Interviewer: The target is a stress-response A/B barrel domain-containing protein from Gammaproteobacteria, with this sequence: MPQLIKHIDKIAREKQRDVLYVQFDRKVYSSDNYEKWKARTRFIHWLQQNRIAYEKCGCFASENSMESYQGQLYIDIAYDESLAEYQKLSEHLECADGRMKIKGLLFYYVSLEQAMKNKHHDDEGFWERWAENF

The starting binder is a nanobody, numbered sequentially along its chain: QVQLVESGGGLVQAGGSLRLSCAASRSLSSKYVTGWYRQAPGKQRELVADILPNEKTNYADSVKGRFTIARDNAKNTAYLQMNSLKPEDTAVYYCNAYHPKQPFDRLWGQGTQVTVSS

This is the structural model for those sequences.
Amino acid sequence: MPQLIKHIDKIAREKQRDVLYVQFDRKVYSSDNYEKWKARTRFIHWLQQNRIAYEKCGCFASENSMESYQGQLYIDIAYDESLAEYQKLSEHLECADGRMKIKGLLFYYVSLEQAMKNKHHDDEGFWERWAENF
Amino acid sequence: QVQLVESGGGLVQAGGSLRLSCAASRSLSSKYVTGWYRQAPGKQRELVADILPNEKTNYADSVKGRFTIARDNAKNTAYLQMNSLKPEDTAVYYCNAYHPKQPFDRLWGQGTQVTVSS
Repeated sequence: MPQLIKHIDKIAREKQRDVLYVQFDRKVYSSDNYEKWKARTRFIHWLQQNRIAYEKCGCFASENSMESYQGQLYIDIAYDESLAEYQKLSEHLECADGRMKIKGLLFYYVSLEQAMKNKHHDDEGFWERWAENF
Repeated sequence: QVQLVESGGGLVQAGGSLRLSCAASRSLSSKYVTGWYRQAPGKQRELVADILPNEKTNYADSVKGRFTIARDNAKNTAYLQMNSLKPEDTAVYYCNAYHPKQPFDRLWGQGTQVTVSS
């Protein structure tokens, strides 16, 4: 099996908290070459300059579809509006009224409660068995 | 787990009015989008109206000028005032709420029937 990019809900279960990620609107970014999307490259640079840890992530896992990686990034900052590091990220990505500042960049979260609905995906061999029946 | 409960549906003659209510079982963040969808038999569910965290409202073209959405955050309740009702407005009306950072995790009510007789 190739190295698998973790779904965002698995990351939430590992972190035992709500988790933040960005996704890219495919109506704006229609090519499959996410490494060439300038907004994504600039955002990664901003994360690096601010010493914010991040990693590739998949969307919330679905048992009804297969999805290839589409450029999403988990951001290793707690979702807590009282924290300065969250406020810095939020001010970078969104206007005060919640509109996105960067065209086609979408700022989302997954709660731990939602992620726990997929806890059975952590069972040894689950994805292998699912793939055999897909 | 937040539940949405609709009320206020019923049978009304064309030209009449109804007011739908959507009560949340507990407080939702002021950052939630709240709205109403409807589905007639054999048709796709469609957006009727929503109200955004910044209080901006959106309406389907078919209901503009006739329907008004409002929200009372103190009561955890949203309202849809429906005036000048037409037989074409007959549908099951569903309340919906979601956080803009979780657009895939929608809260839905069980629906309330609105029937407009000619």

Designer: Every structure and binding effect here is computed, not measured.

Interviewer: The first trial puts leucine in place of Pro100 and alanine in place of Asp105, both in the binder's CDR3 loop. What happens?

Designer: Pro100 only grazes the target's Tyr108, while Asp105 hydrogen-bonds to its helical Gln114. The calculation favors the pair, which becomes the parent, the design to beat. Leu100 brushes the target's Gly98 and Tyr108, and Ala105 rests against Gln114. The binder's Gln102 trades hydrogen bonds with the target's Tyr109 and Gln114 for bonds with Ser111. Neither mutation can be credited alone.

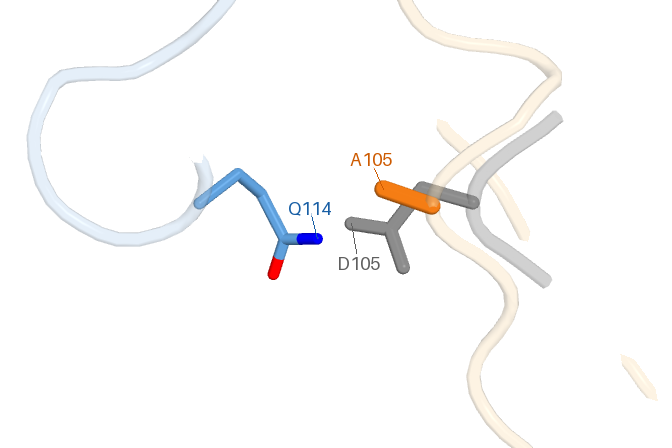
Alanine in place of Asp105 by the target's Gln114, with the old side chain gray, the new one orange and target residues blue. These views use one predicted model apiece and draw its polar contacts as dashes; only those that persist from model to model count as bonds in the text.

Interviewer: What about arginine in place of the binder's His99, with isoleucine in place of Phe104?

Designer: His99 hydrogen-bonds to the target's Tyr79 and lies against Tyr109; Phe104 contacts its Phe60 and Val110. This is strongly disfavored by the calculation. No reliable binding arrangement emerges, so the cause is unclear.

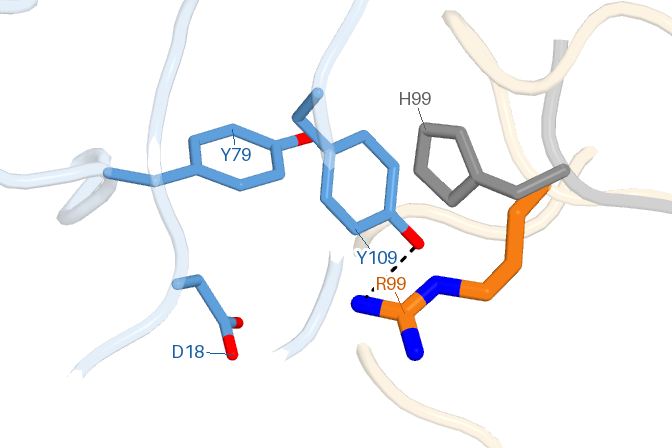
Arginine in place of His99, near the target's Asp18, Tyr79 and Tyr109.

Interviewer: And tryptophan in place of the binder's Asn54, in CDR2, with leucine in place of Phe104?

Designer: Asn54 skims Asp97 and Arg99 in a target loop, and Phe104 sits against the target's Phe60 and Val110. The calculation favors this combination, making it the parent. Trp54 covers Asp97, Gly98 and Arg99, Leu104 keeps Phe60, and the binder's Leu100 settles onto Gly98. The broad indole ring may outweigh the losses, including the salt bridge from the binder's Lys31 to the target's Glu81, though Leu104 could also contribute.

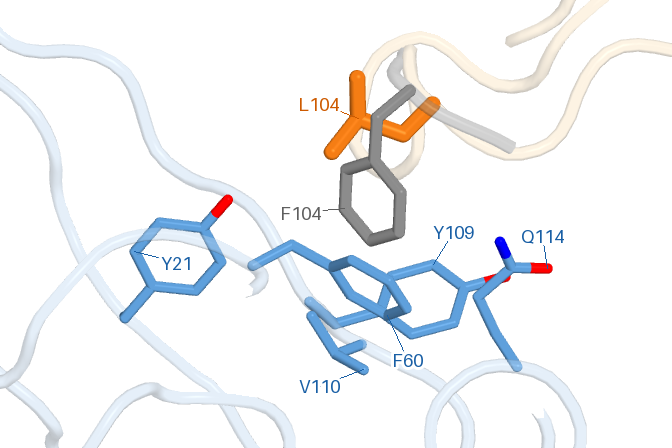
Leucine in place of Phe104, near the target's Phe60, Tyr109 and Val110.

Interviewer: Suppose the binder takes isoleucine in place of Leu100 and glycine in place of Pro103?

Designer: Leu100 rests on the target's Gly98, and Pro103 on its Tyr108. The variant is disfavored. Ile100 only brushes Tyr108, and Gly103 makes no lasting contact. Isoleucine's earlier branching may fit poorly, and glycine may loosen the loop.

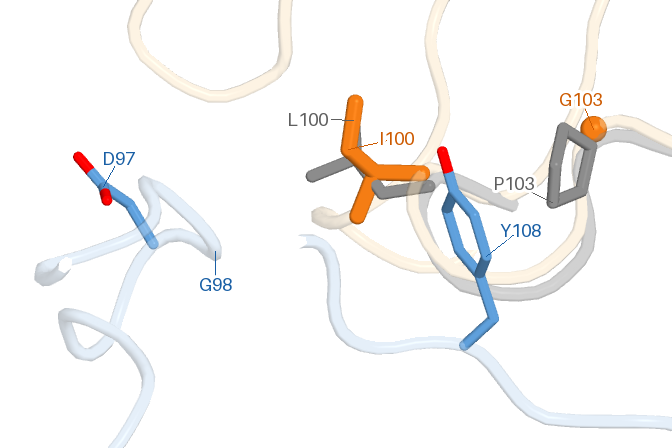
Isoleucine in place of Leu100 and glycine in place of Pro103, by the target's Asp97, Gly98 and Tyr108.

Interviewer: How does phenylalanine in place of the binder's Gln102 fare?

Designer: Gln102 lies against the target's Tyr109 and hydrogen-bonds to Ser111, including its backbone. The calculation disfavors the mutation. Phe102 touches Tyr109, Val110 and Gln114, but its ring cannot make those hydrogen bonds, and the added surface apparently fails to compensate.

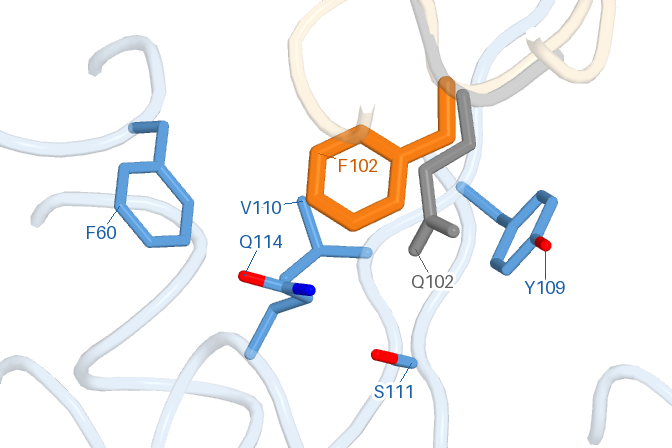
Phenylalanine in place of Gln102, near the target's Tyr109, Val110, Ser111 and Gln114.

Interviewer: What of tyrosine in place of the binder's Trp54, with arginine in place of Pro103?

Designer: Trp54 spans the target's Asp97 to Arg99, and Pro103 meets its Tyr108. This pair is heavily disfavored. The prediction finds no trustworthy placement for the binder, so contacts cannot tell us which mutation matters.

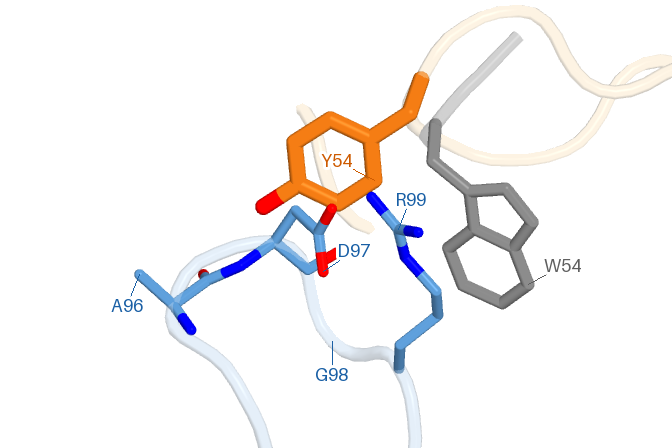
Tyrosine in place of Trp54, laid onto the parent's pose by the target's Asp97, Gly98 and Arg99.

Interviewer: And glycine in place of the binder's Pro53, with phenylalanine in place of Leu100?

Designer: Pro53 grazes the target's Asp97, and Leu100 contacts its Gly98. The calculation disfavors these by a wide margin. Gly53 has no steady partner, Phe100 only skims the target's Glu94, Gly98 and Tyr108, and the binder's Trp54 loses the target's Arg99. Proline may help position Trp54, or phenylalanine may be too bulky.

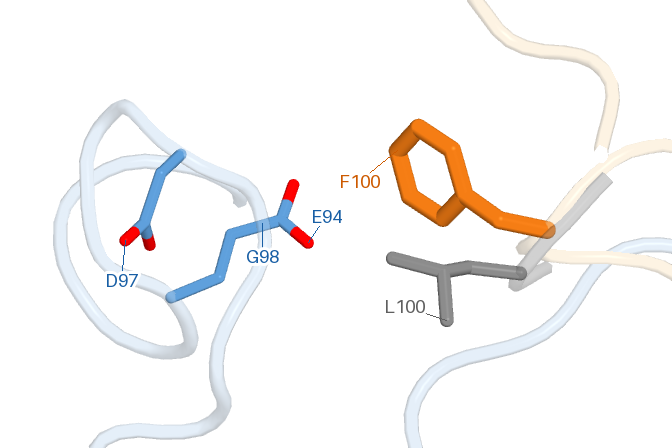
Phenylalanine in place of Leu100, near the target's Glu94, Asp97 and Gly98.

Interviewer: What does asparagine in place of the binder's Gln102 do?

Designer: Gln102 has its contact with the target's Tyr109 and its hydrogen bonds to Ser111. The mutation is favored by the calculation and joins the parent. Asn102 keeps Tyr109 but hydrogen-bonds to the target's Gln114 instead. The same amide on a shorter side chain may fit better, with less flexibility to lose on binding.

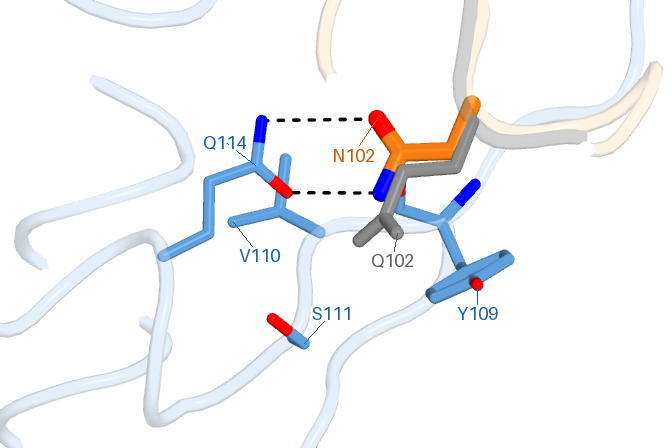
Asparagine in place of Gln102, near the target's Tyr109, Ser111 and Gln114.

Interviewer: How about lysine in place of the binder's Pro53 and threonine in place of Trp54?

Designer: Pro53 lightly touches the target's Asp97, while Trp54 covers Asp97 to Arg99. Together they are strongly disfavored. Lys53 finds no stable partner, Thr54 merely brushes Asp97, and the binder's Leu104 leaves the target's Phe60. Losing the large ring plausibly accounts for part of this.

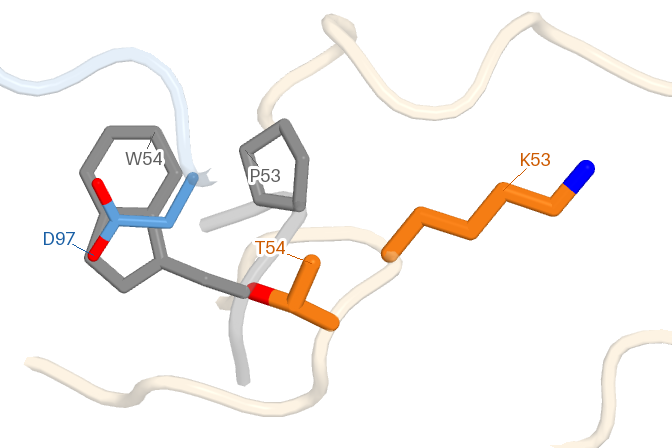
Lysine in place of Pro53 and threonine in place of Trp54 by the target's Asp97, with the old binder laid onto the new pose.

Interviewer: And arginine in place of the binder's Lys101?

Designer: Lys101 forms a salt bridge with the target's Glu94, lies along the strand from Phe107 to Tyr109, and hydrogen-bonds backbone to backbone with Tyr109. The calculation is essentially indifferent, so lysine stays. Arg101 retains the salt bridge and backbone pairing, adds hydrogen bonds to the target's backbone at Gly98 and Phe107, and loses Tyr108. Either long, positive side chain seems to serve.

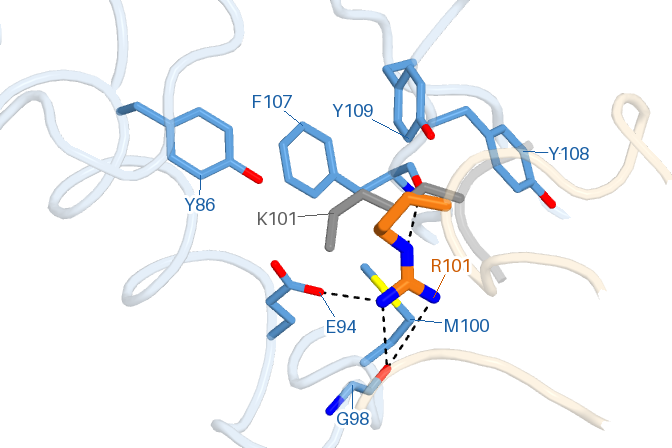
Arginine in place of Lys101, near the target's Glu94, Gly98, Phe107, Tyr108 and Tyr109.

Interviewer: What happens with glutamate in place of the binder's Leu100?

Designer: Leu100 sits on the target's Gly98. This one is disfavored by the calculation. Glu100 brings negative charge close to the target's Glu94, and the binder's Lys31 and Trp54 both lose contact with the target's Asp97. Repulsion is the likely reason.

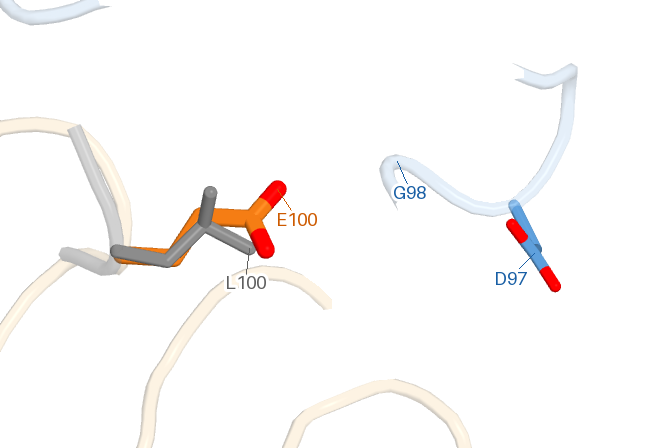
Glutamate in place of Leu100, near the target's Asp97 and Gly98.

Interviewer: And arginine in place of the binder's Lys31, in CDR1, with aspartate in place of Asn102?

Designer: Lys31 hydrogen-bonds to the backbone of the target's Ala96 and touches Asp97 and Gly98; Asn102 meets the target's Tyr109 and bonds to Gln114. The calculation strongly disfavors the pair. Arg31 keeps its contacts and adds a salt bridge to the target's Glu94, but Asp102 loses the Gln114 bond. That casts suspicion on aspartate, without isolating it.

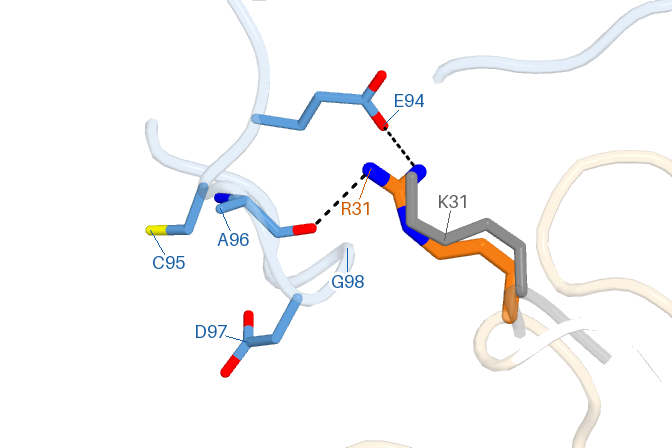
Arginine in place of Lys31, near the target's Glu94, Ala96, Asp97 and Gly98.

Interviewer: Consider isoleucine in place of the binder's Tyr32 and aspartate in place of Trp54.

Designer: Tyr32 has no consistent target contact, while Trp54 lies over the target's Asp97 to Arg99. The result is heavily disfavored. Ile32 also finds no partner. Asp54 gains a salt bridge to Arg99 but sits near the like-charged Asp97 and loses Gly98, probably a poor trade.

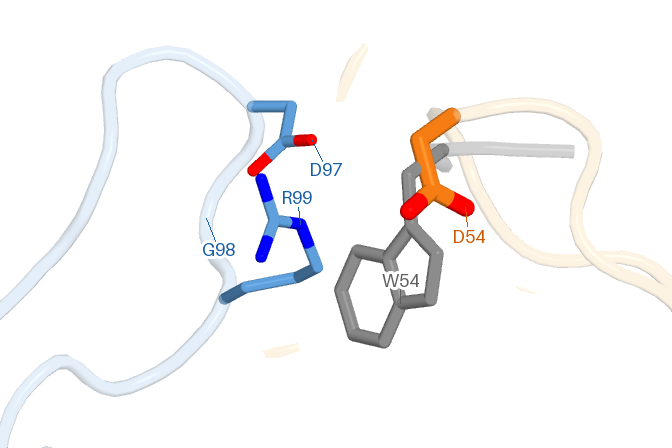
Aspartate in place of Trp54, near the target's Asp97, Gly98 and Arg99.

Interviewer: What if aspartate in place of the binder's Trp54 comes with phenylalanine in place of Leu104?

Designer: Trp54 covers that same target loop, and Leu104 touches the target's Phe60. This too is disfavored by a large margin. Asp54 again lies near Asp97, now without the salt bridge, and Phe104 contacts the target's Tyr108 instead. In both Asp54 variants the binder's Lys31 slips off Asp97 and Gly98, which points toward the shared mutation.

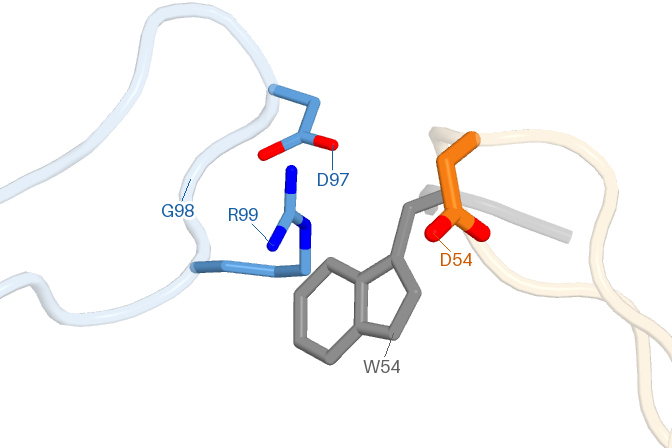
Aspartate in place of Trp54, with the target's Asp97, Gly98 and Arg99.

Interviewer: How does isoleucine in place of the binder's Pro103 do?

Designer: Pro103 leans on the target's Tyr108. The calculation disfavors the swap. Ile103 still touches Tyr108, so contacts don't explain it; proline's rigid backbone may be what shapes CDR3.

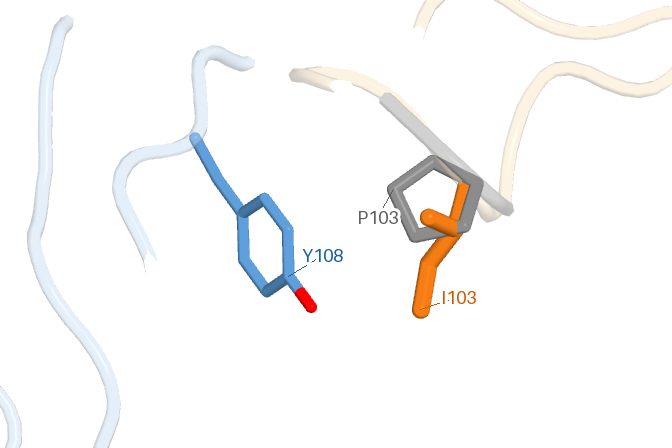
Isoleucine in place of Pro103, beside the target's Tyr108.

Interviewer: And serine in place of the binder's Asn102, with proline in place of Leu104?

Designer: Asn102 engages the target's Tyr109 and Gln114, and Leu104 its Phe60. These are disfavored as well. Ser102 keeps Tyr109 but lacks the hydrogen bond, while Pro104 leaves Phe60 and only grazes Gln114. Both side chains may lack the reach.

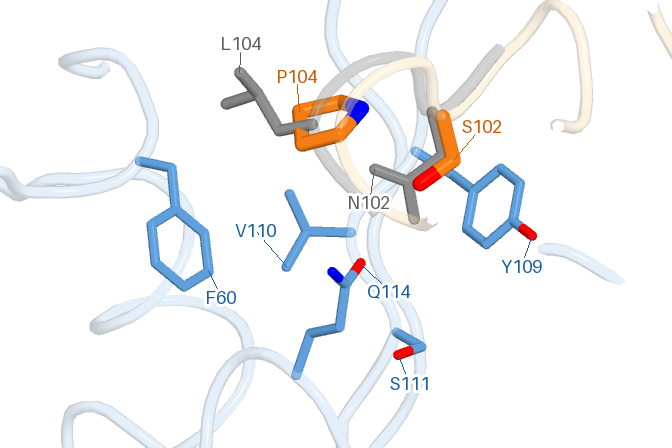
Serine in place of Asn102 and proline in place of Leu104, near the target's Phe60, Tyr109 and Gln114.

Interviewer: What about glycine in place of the binder's Pro53, with lysine in place of Asn102?

Designer: Pro53 skims the target's Asp97; Asn102 touches its Tyr109 and bonds to Gln114. The calculation strongly disfavors the combination. It yields no dependable complex, leaving no contacts to interpret.

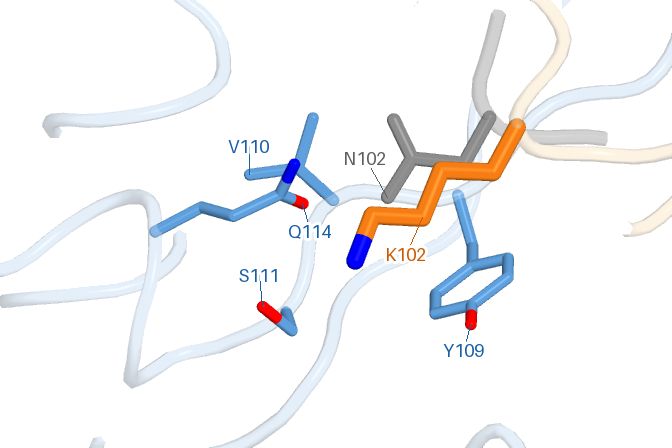
Lysine in place of Asn102, near the target's Tyr109, Ser111 and Gln114.

Interviewer: Which design is best overall?

Designer: The parent carrying Trp54, Leu100, Asn102, Leu104 and Ala105, which the calculation favors greatly over the start and places with confidence: QVQLVESGGGLVQAGGSLRLSCAASRSLSSKYVTGWYRQAPGKQRELVADILPWEKTNYADSVKGRFTIARDNAKNTAYLQMNSLKPEDTAVYYCNAYHLKNPLARLWGQGTQVTVSS

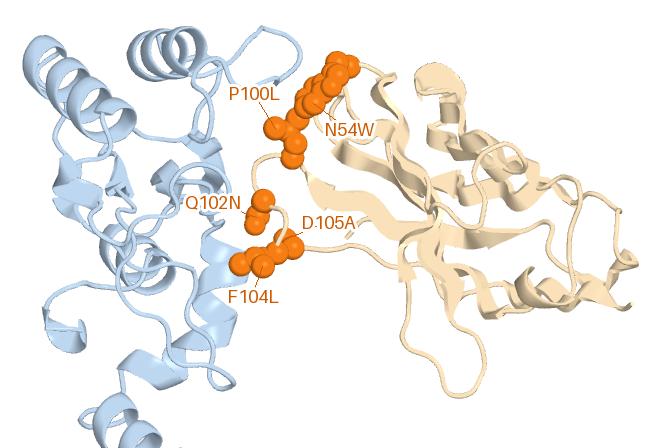
The final complex, with the target pale blue, the binder pale orange and side chains that differ from the start as orange spheres.

Interviewer: So what does this target want from a binder?

Designer: The predictions favor gripping the target's Phe107 to Tyr109 strand and its Glu94 to Arg99 loop together. At binder position 101, lysine or arginine pairs with Glu94 while the backbone bonds to Tyr109. The binder's His99 and Pro103 lie against the strand's tyrosines, and a short, neutral amide at 102 reaches the target's Gln114. Against the target's loop, the predictions favor the binder's Lys31, a broad tryptophan at 54 and leucine at 100, with another leucine at 104 for the target's Phe60. The evidence for positions 31, 54, 99 and 104 comes only from paired mutations.

They disfavor negative charge near the target's Glu94 and probably Asp97, giving up the amide at binder position 102, and replacing the binder's Pro103 or, less certainly, Pro53. An extra salt bridge or more contact surface does not by itself ensure better predicted binding.